User: Which surface of the target does this minibinder cover? The target is a histidine kinase domain-containing protein from Streptomyces klenkii, possibly just one domain of it.

Target sequence: MLARLRGVERRIAEAASLFRESLAGIDDAEPGRELHATLVADCRAFAERTGILARCVGVTPVPELDAERRRALVAVAREALLNVEKHARAGSVVVSLASLDGGVSMAVADDGLGLAGDPDPAWSSGRGLLAARERLERLGGTLSVVSDEDGGLTVRAWLP

Starting binder: SESEENKEEIQKLLEFIKKFLLDNGISEDTAEKIVKNAADQVKENGLEDSEEGIFYLFYFKRGIAIFIESMQ

The predicted pose of the binder on its target:
Amino acid sequence: MLARLRGVERRIAEAASLFRESLAGIDDAEPGRELHATLVADCRAFAERTGILARCVGVTPVPELDAERRRALVAVAREALLNVEKHARAGSVVVSLASLDGGVSMAVADDGLGLAGDPDPAWSSGRGLLAARERLERLGGTLSVVSDEDGGLTVRAWLP
Amino acid sequence: SESEENKEEIQKLLEFIKKFLLDNGISEDTAEKIVKNAADQVKENGLEDSEEGIFYLFYFKRGIAIFIESMQ
């Protein structure tokens, strides 16, 4: 009994420590500029074309990625932005970058109706996002889609 | 002036972002680095006294919240 409880407590403490270590390593990373600059340009073009406010923010610096990894994240962002335009009924979207969990995290979050307000499931199952997810997974990454009834939809991508 | 009011609001937002990070268990040192990163991006884009700077920081806090919530 006691050994199992100590084991669980140790794992929780280890997870919290790993999170703080990911953030604490921000200073040691050589900042990459190409991914952020590409997403800033994409957000600007999206906003000009659609009238939806769009911003890319770098919460932490992220390392420079090779072209394949950078293209994989850009593909996710572009597919997520297209889905915002087509389905979200959003006034704004944020593309957020951070170095987390030993890799690069990107999130695309809108202030629209989310899945609970959108009766069409194509938003989360569109072929563009499916292809982008498969590309991330081949590189060891992940993609998820999260919705909140009080907010919009968030597409989360991560690459090691 | 509107410029002075915007500067004050930007400073308040940076302080709010720091408090948000600390309240969510981020260390003082890391929170300061993230806030400095936000302030540097506002400065690099010439937004230190503008409504655009205020909106940028609102999005920045929103971007942080996405990642903080995913860790809880």

Expert: It covers a face of the target's sheet and the neighboring loop and helix. The binder's third helix lies across target V57, V59, V94 and A107, while its second helix hydrogen-bonds to the backbone of target G58 and V59. All structures and binding outcomes here come from computation, not measurement.

User: The first round makes I34W and Q41N in the binder's second helix. What happens?

Expert: The pair is predicted to weaken binding greatly. Binder I34 grazes target I26 and V59, and Q41 hydrogen-bonds to the backbone of target G58. The variant has no reliable placement. Tryptophan may be too bulky, or asparagine too short to reach. The starting binder remains the working design.

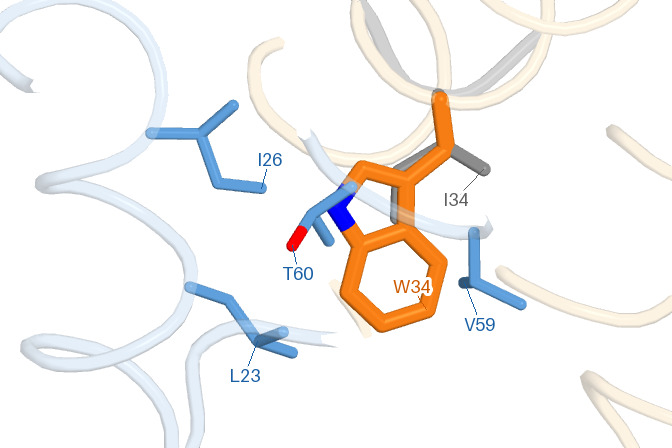
I34W near target I26 and V59, overlaid on the earlier pose, with the old side chain gray, the new one orange and target residues blue. Here and below, any dashes link polar atoms that lie close in one sampled model; a bond that most other predictions lack is treated as absent in the text.

User: What about I34L with Y59E, in the third helix?

Expert: This variant is inferior by the score. Leucine, like isoleucine, only brushes the target. Binder Y59 rests on target R55, S92 and V94, whereas glutamate keeps only V94, so losing the ring's broad surface is a plausible cause.

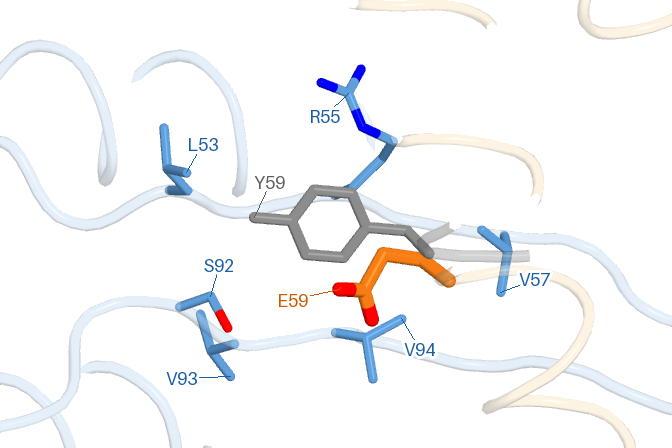
Y59E among target R55, S92 and V94.

User: And F60Y with R62G, both in the third helix?

Expert: The model makes this far less likely to bind. Binder F60 sits against target V57 and V59, while R62 lies on target V94 and hydrogen-bonds to S92 and the A109 backbone. No dependable pose emerges for the variant. Glycine removes those side-chain interactions and can loosen a helix, while tyrosine brings a hydroxyl to a greasy patch.

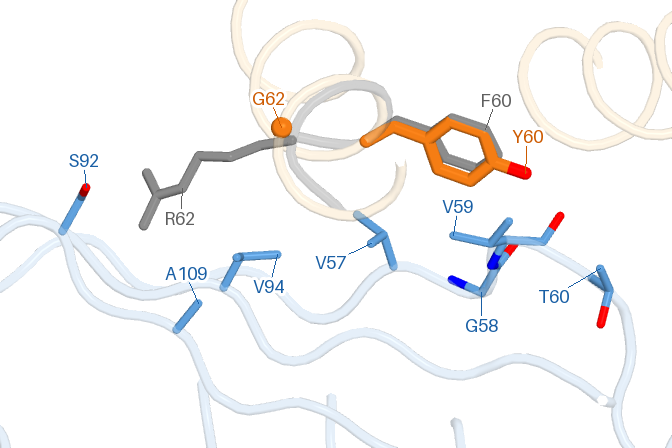
R62G and F60Y overlaid on the earlier pose, near target V57, V59, S92 and V94.

User: How do Y59F and R62Y fare?

Expert: They are predicted to impair binding. Binder F59 still meets target R55 and V94, but not S92. Y62 stays on target V94 but lacks both of arginine's hydrogen bonds, which may be the cost.

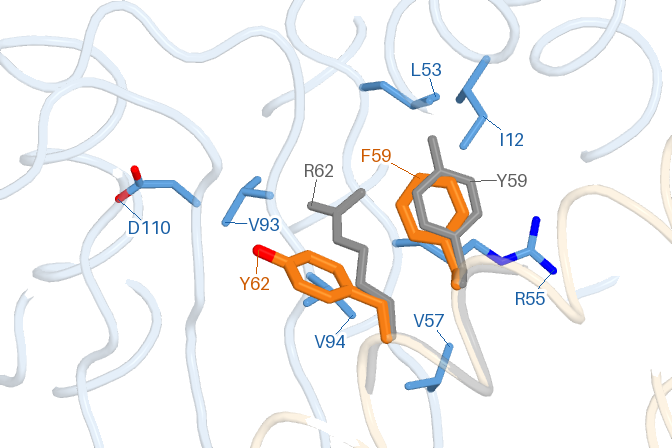
Y59F and R62Y near target R55 and V94, with the old binder laid onto the new pose.

User: Suppose Y59F goes with F67Y instead.

Expert: That is predicted to strengthen binding, and it becomes the working design. The binder shifts, and its F59 spreads over target L53, R55, S92, V93 and V94, a largely nonpolar patch suited to a plain ring. Binder Y67 touches target V59, T60 and A98, giving up much of phenylalanine's reach along the strands. Binder E69 gains a salt bridge to target R156, while K33 loses one to target D27. Neither replacement can be credited separately.

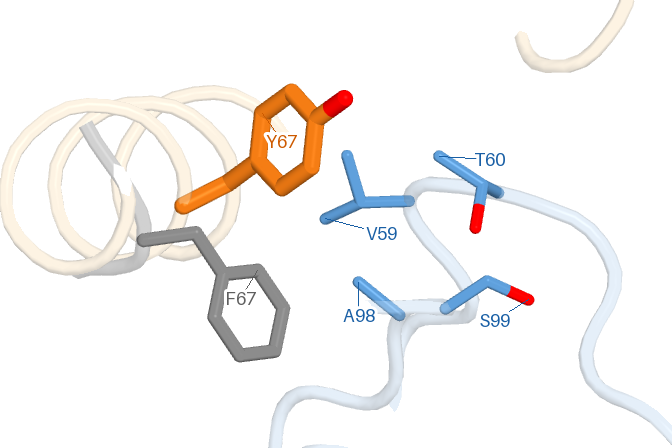
F67Y beside target V59, T60 and A98, with the old binder laid onto the new pose.

User: What do K33E and K43A in the second helix do, together with S70L in the third?

Expert: The result is superior by the score, so all three carry forward. Binder positions 33 and 43 have no lasting target contact before or after. L70 settles against target L100 and R156, which serine only skims. That nonpolar contact may help, though the other replacements could act indirectly.

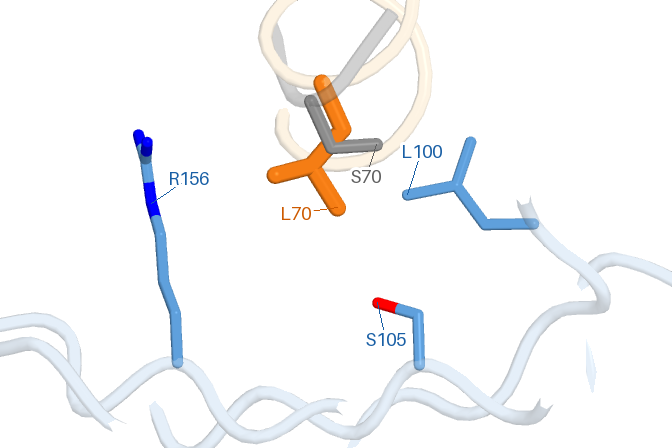
S70L near target L100 and R156.

User: How about K12E, D40K and Y56L, one in each helix?

Expert: Predicted binding weakens, and the working design stands. Binder E12 and K40 form new salt bridges with target R4 and E30, respectively. However, binder Y56 lies firmly on target V57, while leucine only grazes that area. The lost packing may outweigh the charge pairs.

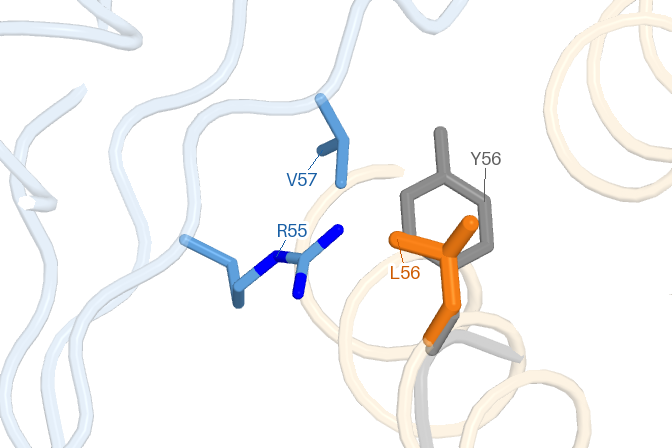
Y56L by target R55 and V57, with the old binder laid onto the new pose.

User: What if Y56F is combined with L70A?

Expert: By the model, this is more likely to bind, and both replacements are kept. Binder F56 retains the ring contact with target V57, and binder Q41 gains packing against target G58. A70 has only a light touch on target L100 and R156, so leucine's bulk appears dispensable. The contacts do not clearly explain the gain.

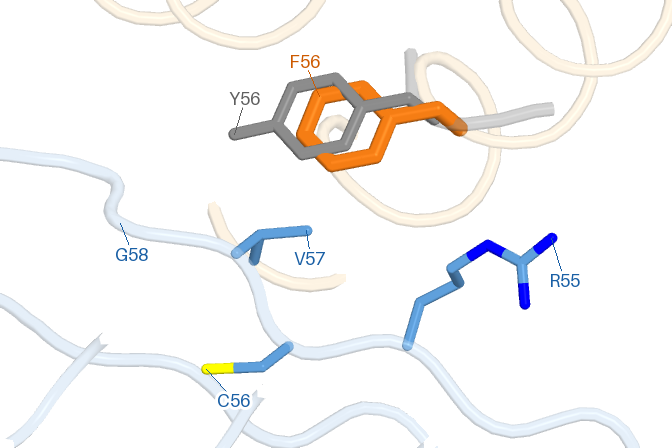
Y56F near target R55, V57 and G58.

User: And L21A, in the first helix, with D40K?

Expert: These are predicted to improve binding and join the working design. Binder position 21 makes no steady contact either way. Neither does D40, but K40 pairs with target E30, despite the like charge of target R33 nearby. Binder E33 also comes to rest on target P61. The salt bridge may contribute, although it also forms in the earlier, inferior combination containing D40K.

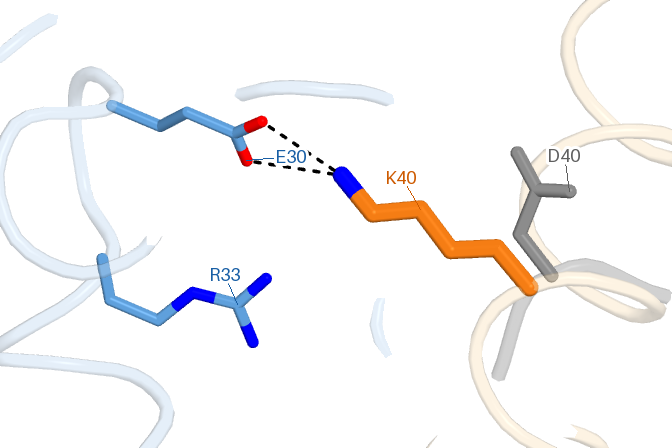
D40K beside target E30 and R33.

User: What comes of R62S and I66D in the third helix?

Expert: The variant is inferior by the score. Binder S62 scarcely reaches target V94 and loses arginine's hydrogen bonds to target S92 and A109. D66 still touches target A107, but puts a charge where isoleucine offers a nonpolar partner. Either could hurt.

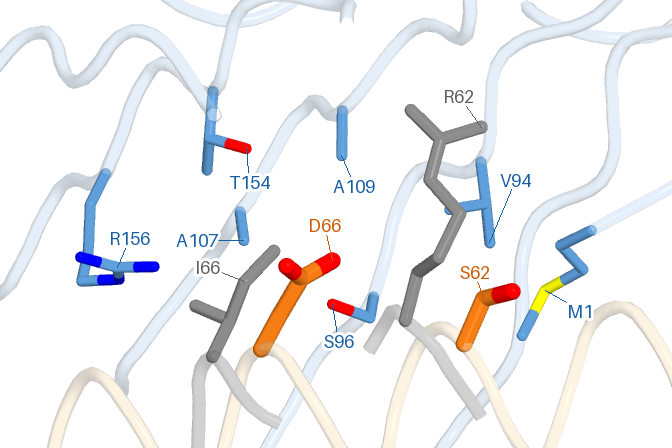
I66D and R62S near target V94, A107 and A109.

User: What about F56L with E69G, along the same helix?

Expert: Binding is predicted to weaken. Leucine keeps little of the ring's hold on target V57, and binder Q41 loses its packing on target H36 and G58. Position 69 only brushes target R156 with either residue, though glycine may destabilize the binder's helix.

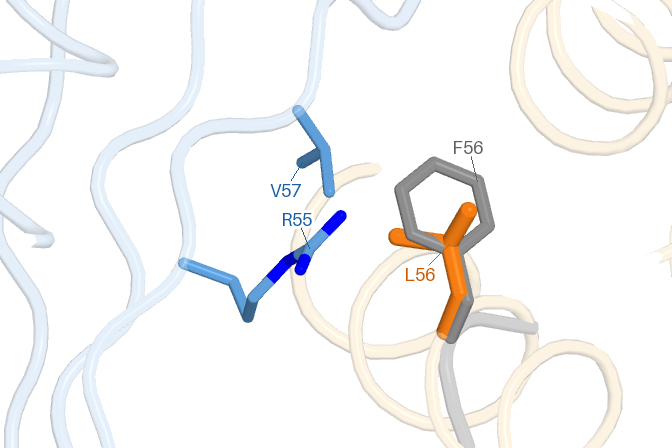
F56L near target R55 and V57, with the old binder laid onto the new pose.

User: How does the third helix take F60G and G63Y?

Expert: The pair is predicted to impair binding severely. Binder F60 covers target V57, G58 and V59, and G63 lightly meets target V57, V59 and S96. The variant cannot be placed with confidence. Removing one ring probably leaves a gap, and the added ring may not fit where glycine sits.

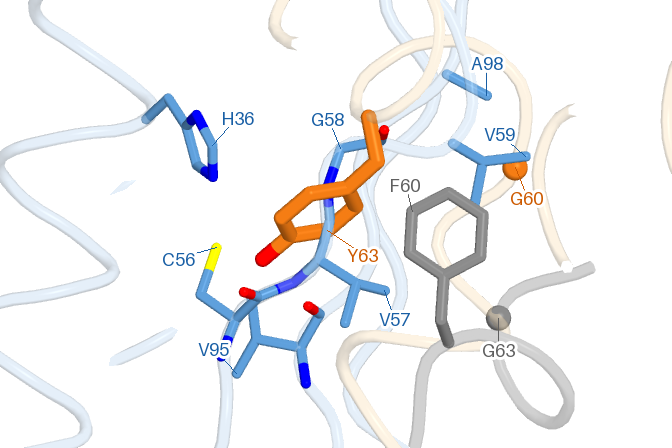
G63Y and F60G overlaid on the earlier pose, near target V57, G58 and V59.

User: And I34Y with F60E?

Expert: This is much less likely to bind, by the model. In the working design, binder I34 and F60 both press on target V59. The variant's pose is uncertain, but tyrosine could crowd that valine, and glutamate would bring a charge onto nonpolar surface.

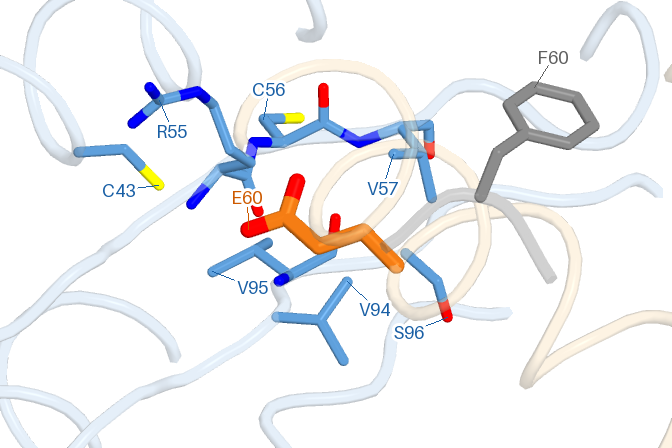
F60E overlaid on the earlier pose, near target R55, V57 and V94.

User: What follows from E52S and F59K, both in the third helix?

Expert: The score rates this far inferior. Serine gives up binder E52's salt bridge with target R55 and touches target F19 instead. Lysine holds none of the ring's contacts on the sheet, perhaps being too polar and repelled by target R55. The binder shifts, its R62 leaving target S92 for D148 and its K40 parting from target E30.

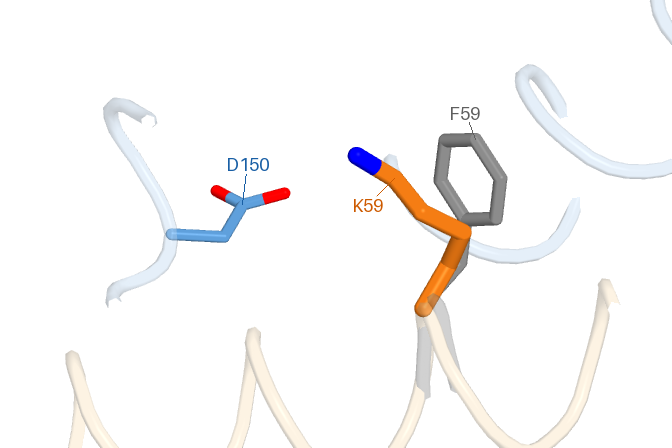
F59K with target D150, the old binder laid onto the new pose.

User: How does F56L do alongside Y67W?

Expert: Predicted binding is impaired. Binder W67 keeps tyrosine's contacts with target V59, T60 and A98 and adds a hydrogen bond to the target S99 backbone. L56 moves from target V57 to R55, and binder Q41 again loses its packing on target H36 and G58. The missing ring is the likelier culprit, though it is not tested alone.

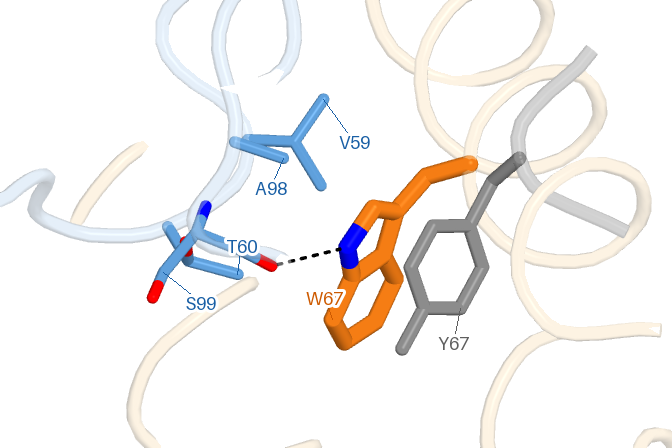
Y67W among target V59, T60, A98 and S99.

User: What about F56E with I66V?

Expert: The model finds it less likely to bind. Binder V66 preserves isoleucine's contact with target A107. E56 trades packing on target V57 for a salt bridge with target R55, and binder Q41 loses the same packing as before. A charge pair seemingly cannot make up for the ring.

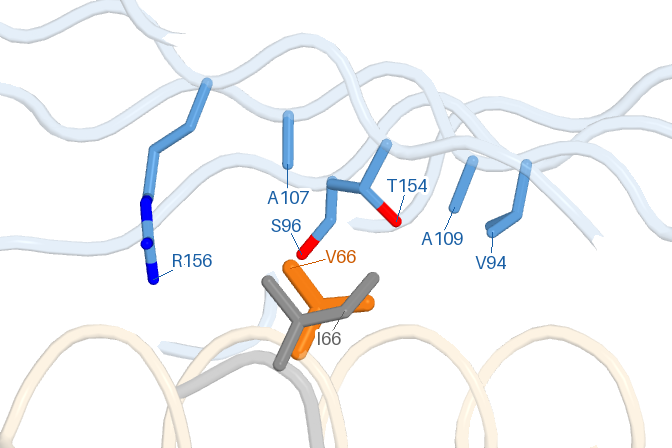
I66V near target V94, A107 and A109.

User: Which design comes out best overall?

Expert: The working design carrying L21A, K33E, D40K, K43A, Y56F, Y59F, F67Y and S70A. It is far superior to the start by the score, and its interface is confidently predicted.

Its sequence is: SESEENKEEIQKLLEFIKKFALDNGISEDTAEEIVKNAAKQVAENGLEDSEEGIFFLFFFKRGIAIYIEAMQ

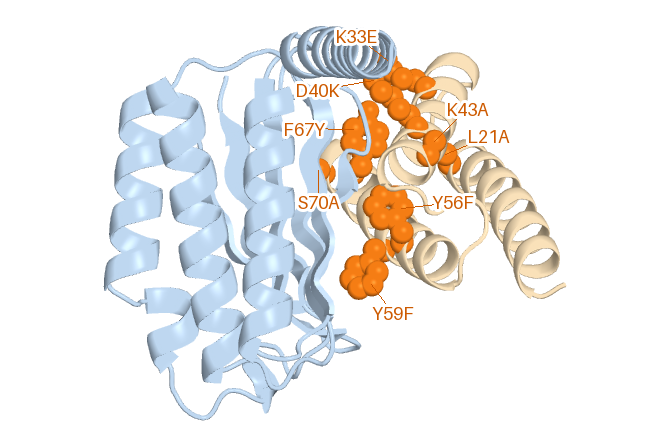
The whole final complex, with the target pale blue, the binder pale orange and side chains that differ from the start as orange spheres.

User: What does this target want from a binder?

Expert: The predictions favor aromatic rings along the binder's third helix: F56 on target V57, F59 over target L53 and V94, F60 on target V57 to V59, and Y67 by target T60 and A98. Beside them, binder R62 supplies long-reaching hydrogen bonds, position 66 is nonpolar against target A107, and 63 and 70 stay small. In the second helix, I34 fits target V59, while N37 and Q41 bond to the target's backbone. At the edges, binder K40, E44 and E52 pair with target E30, R33 and R55, respectively.

Because replacements come in groups, individual roles remain inferences. Still, the predictions argue against charges at binder 56, 59, 60 or 66, leucine at 56, large rings at 34 or 63, and giving up R62 or F60.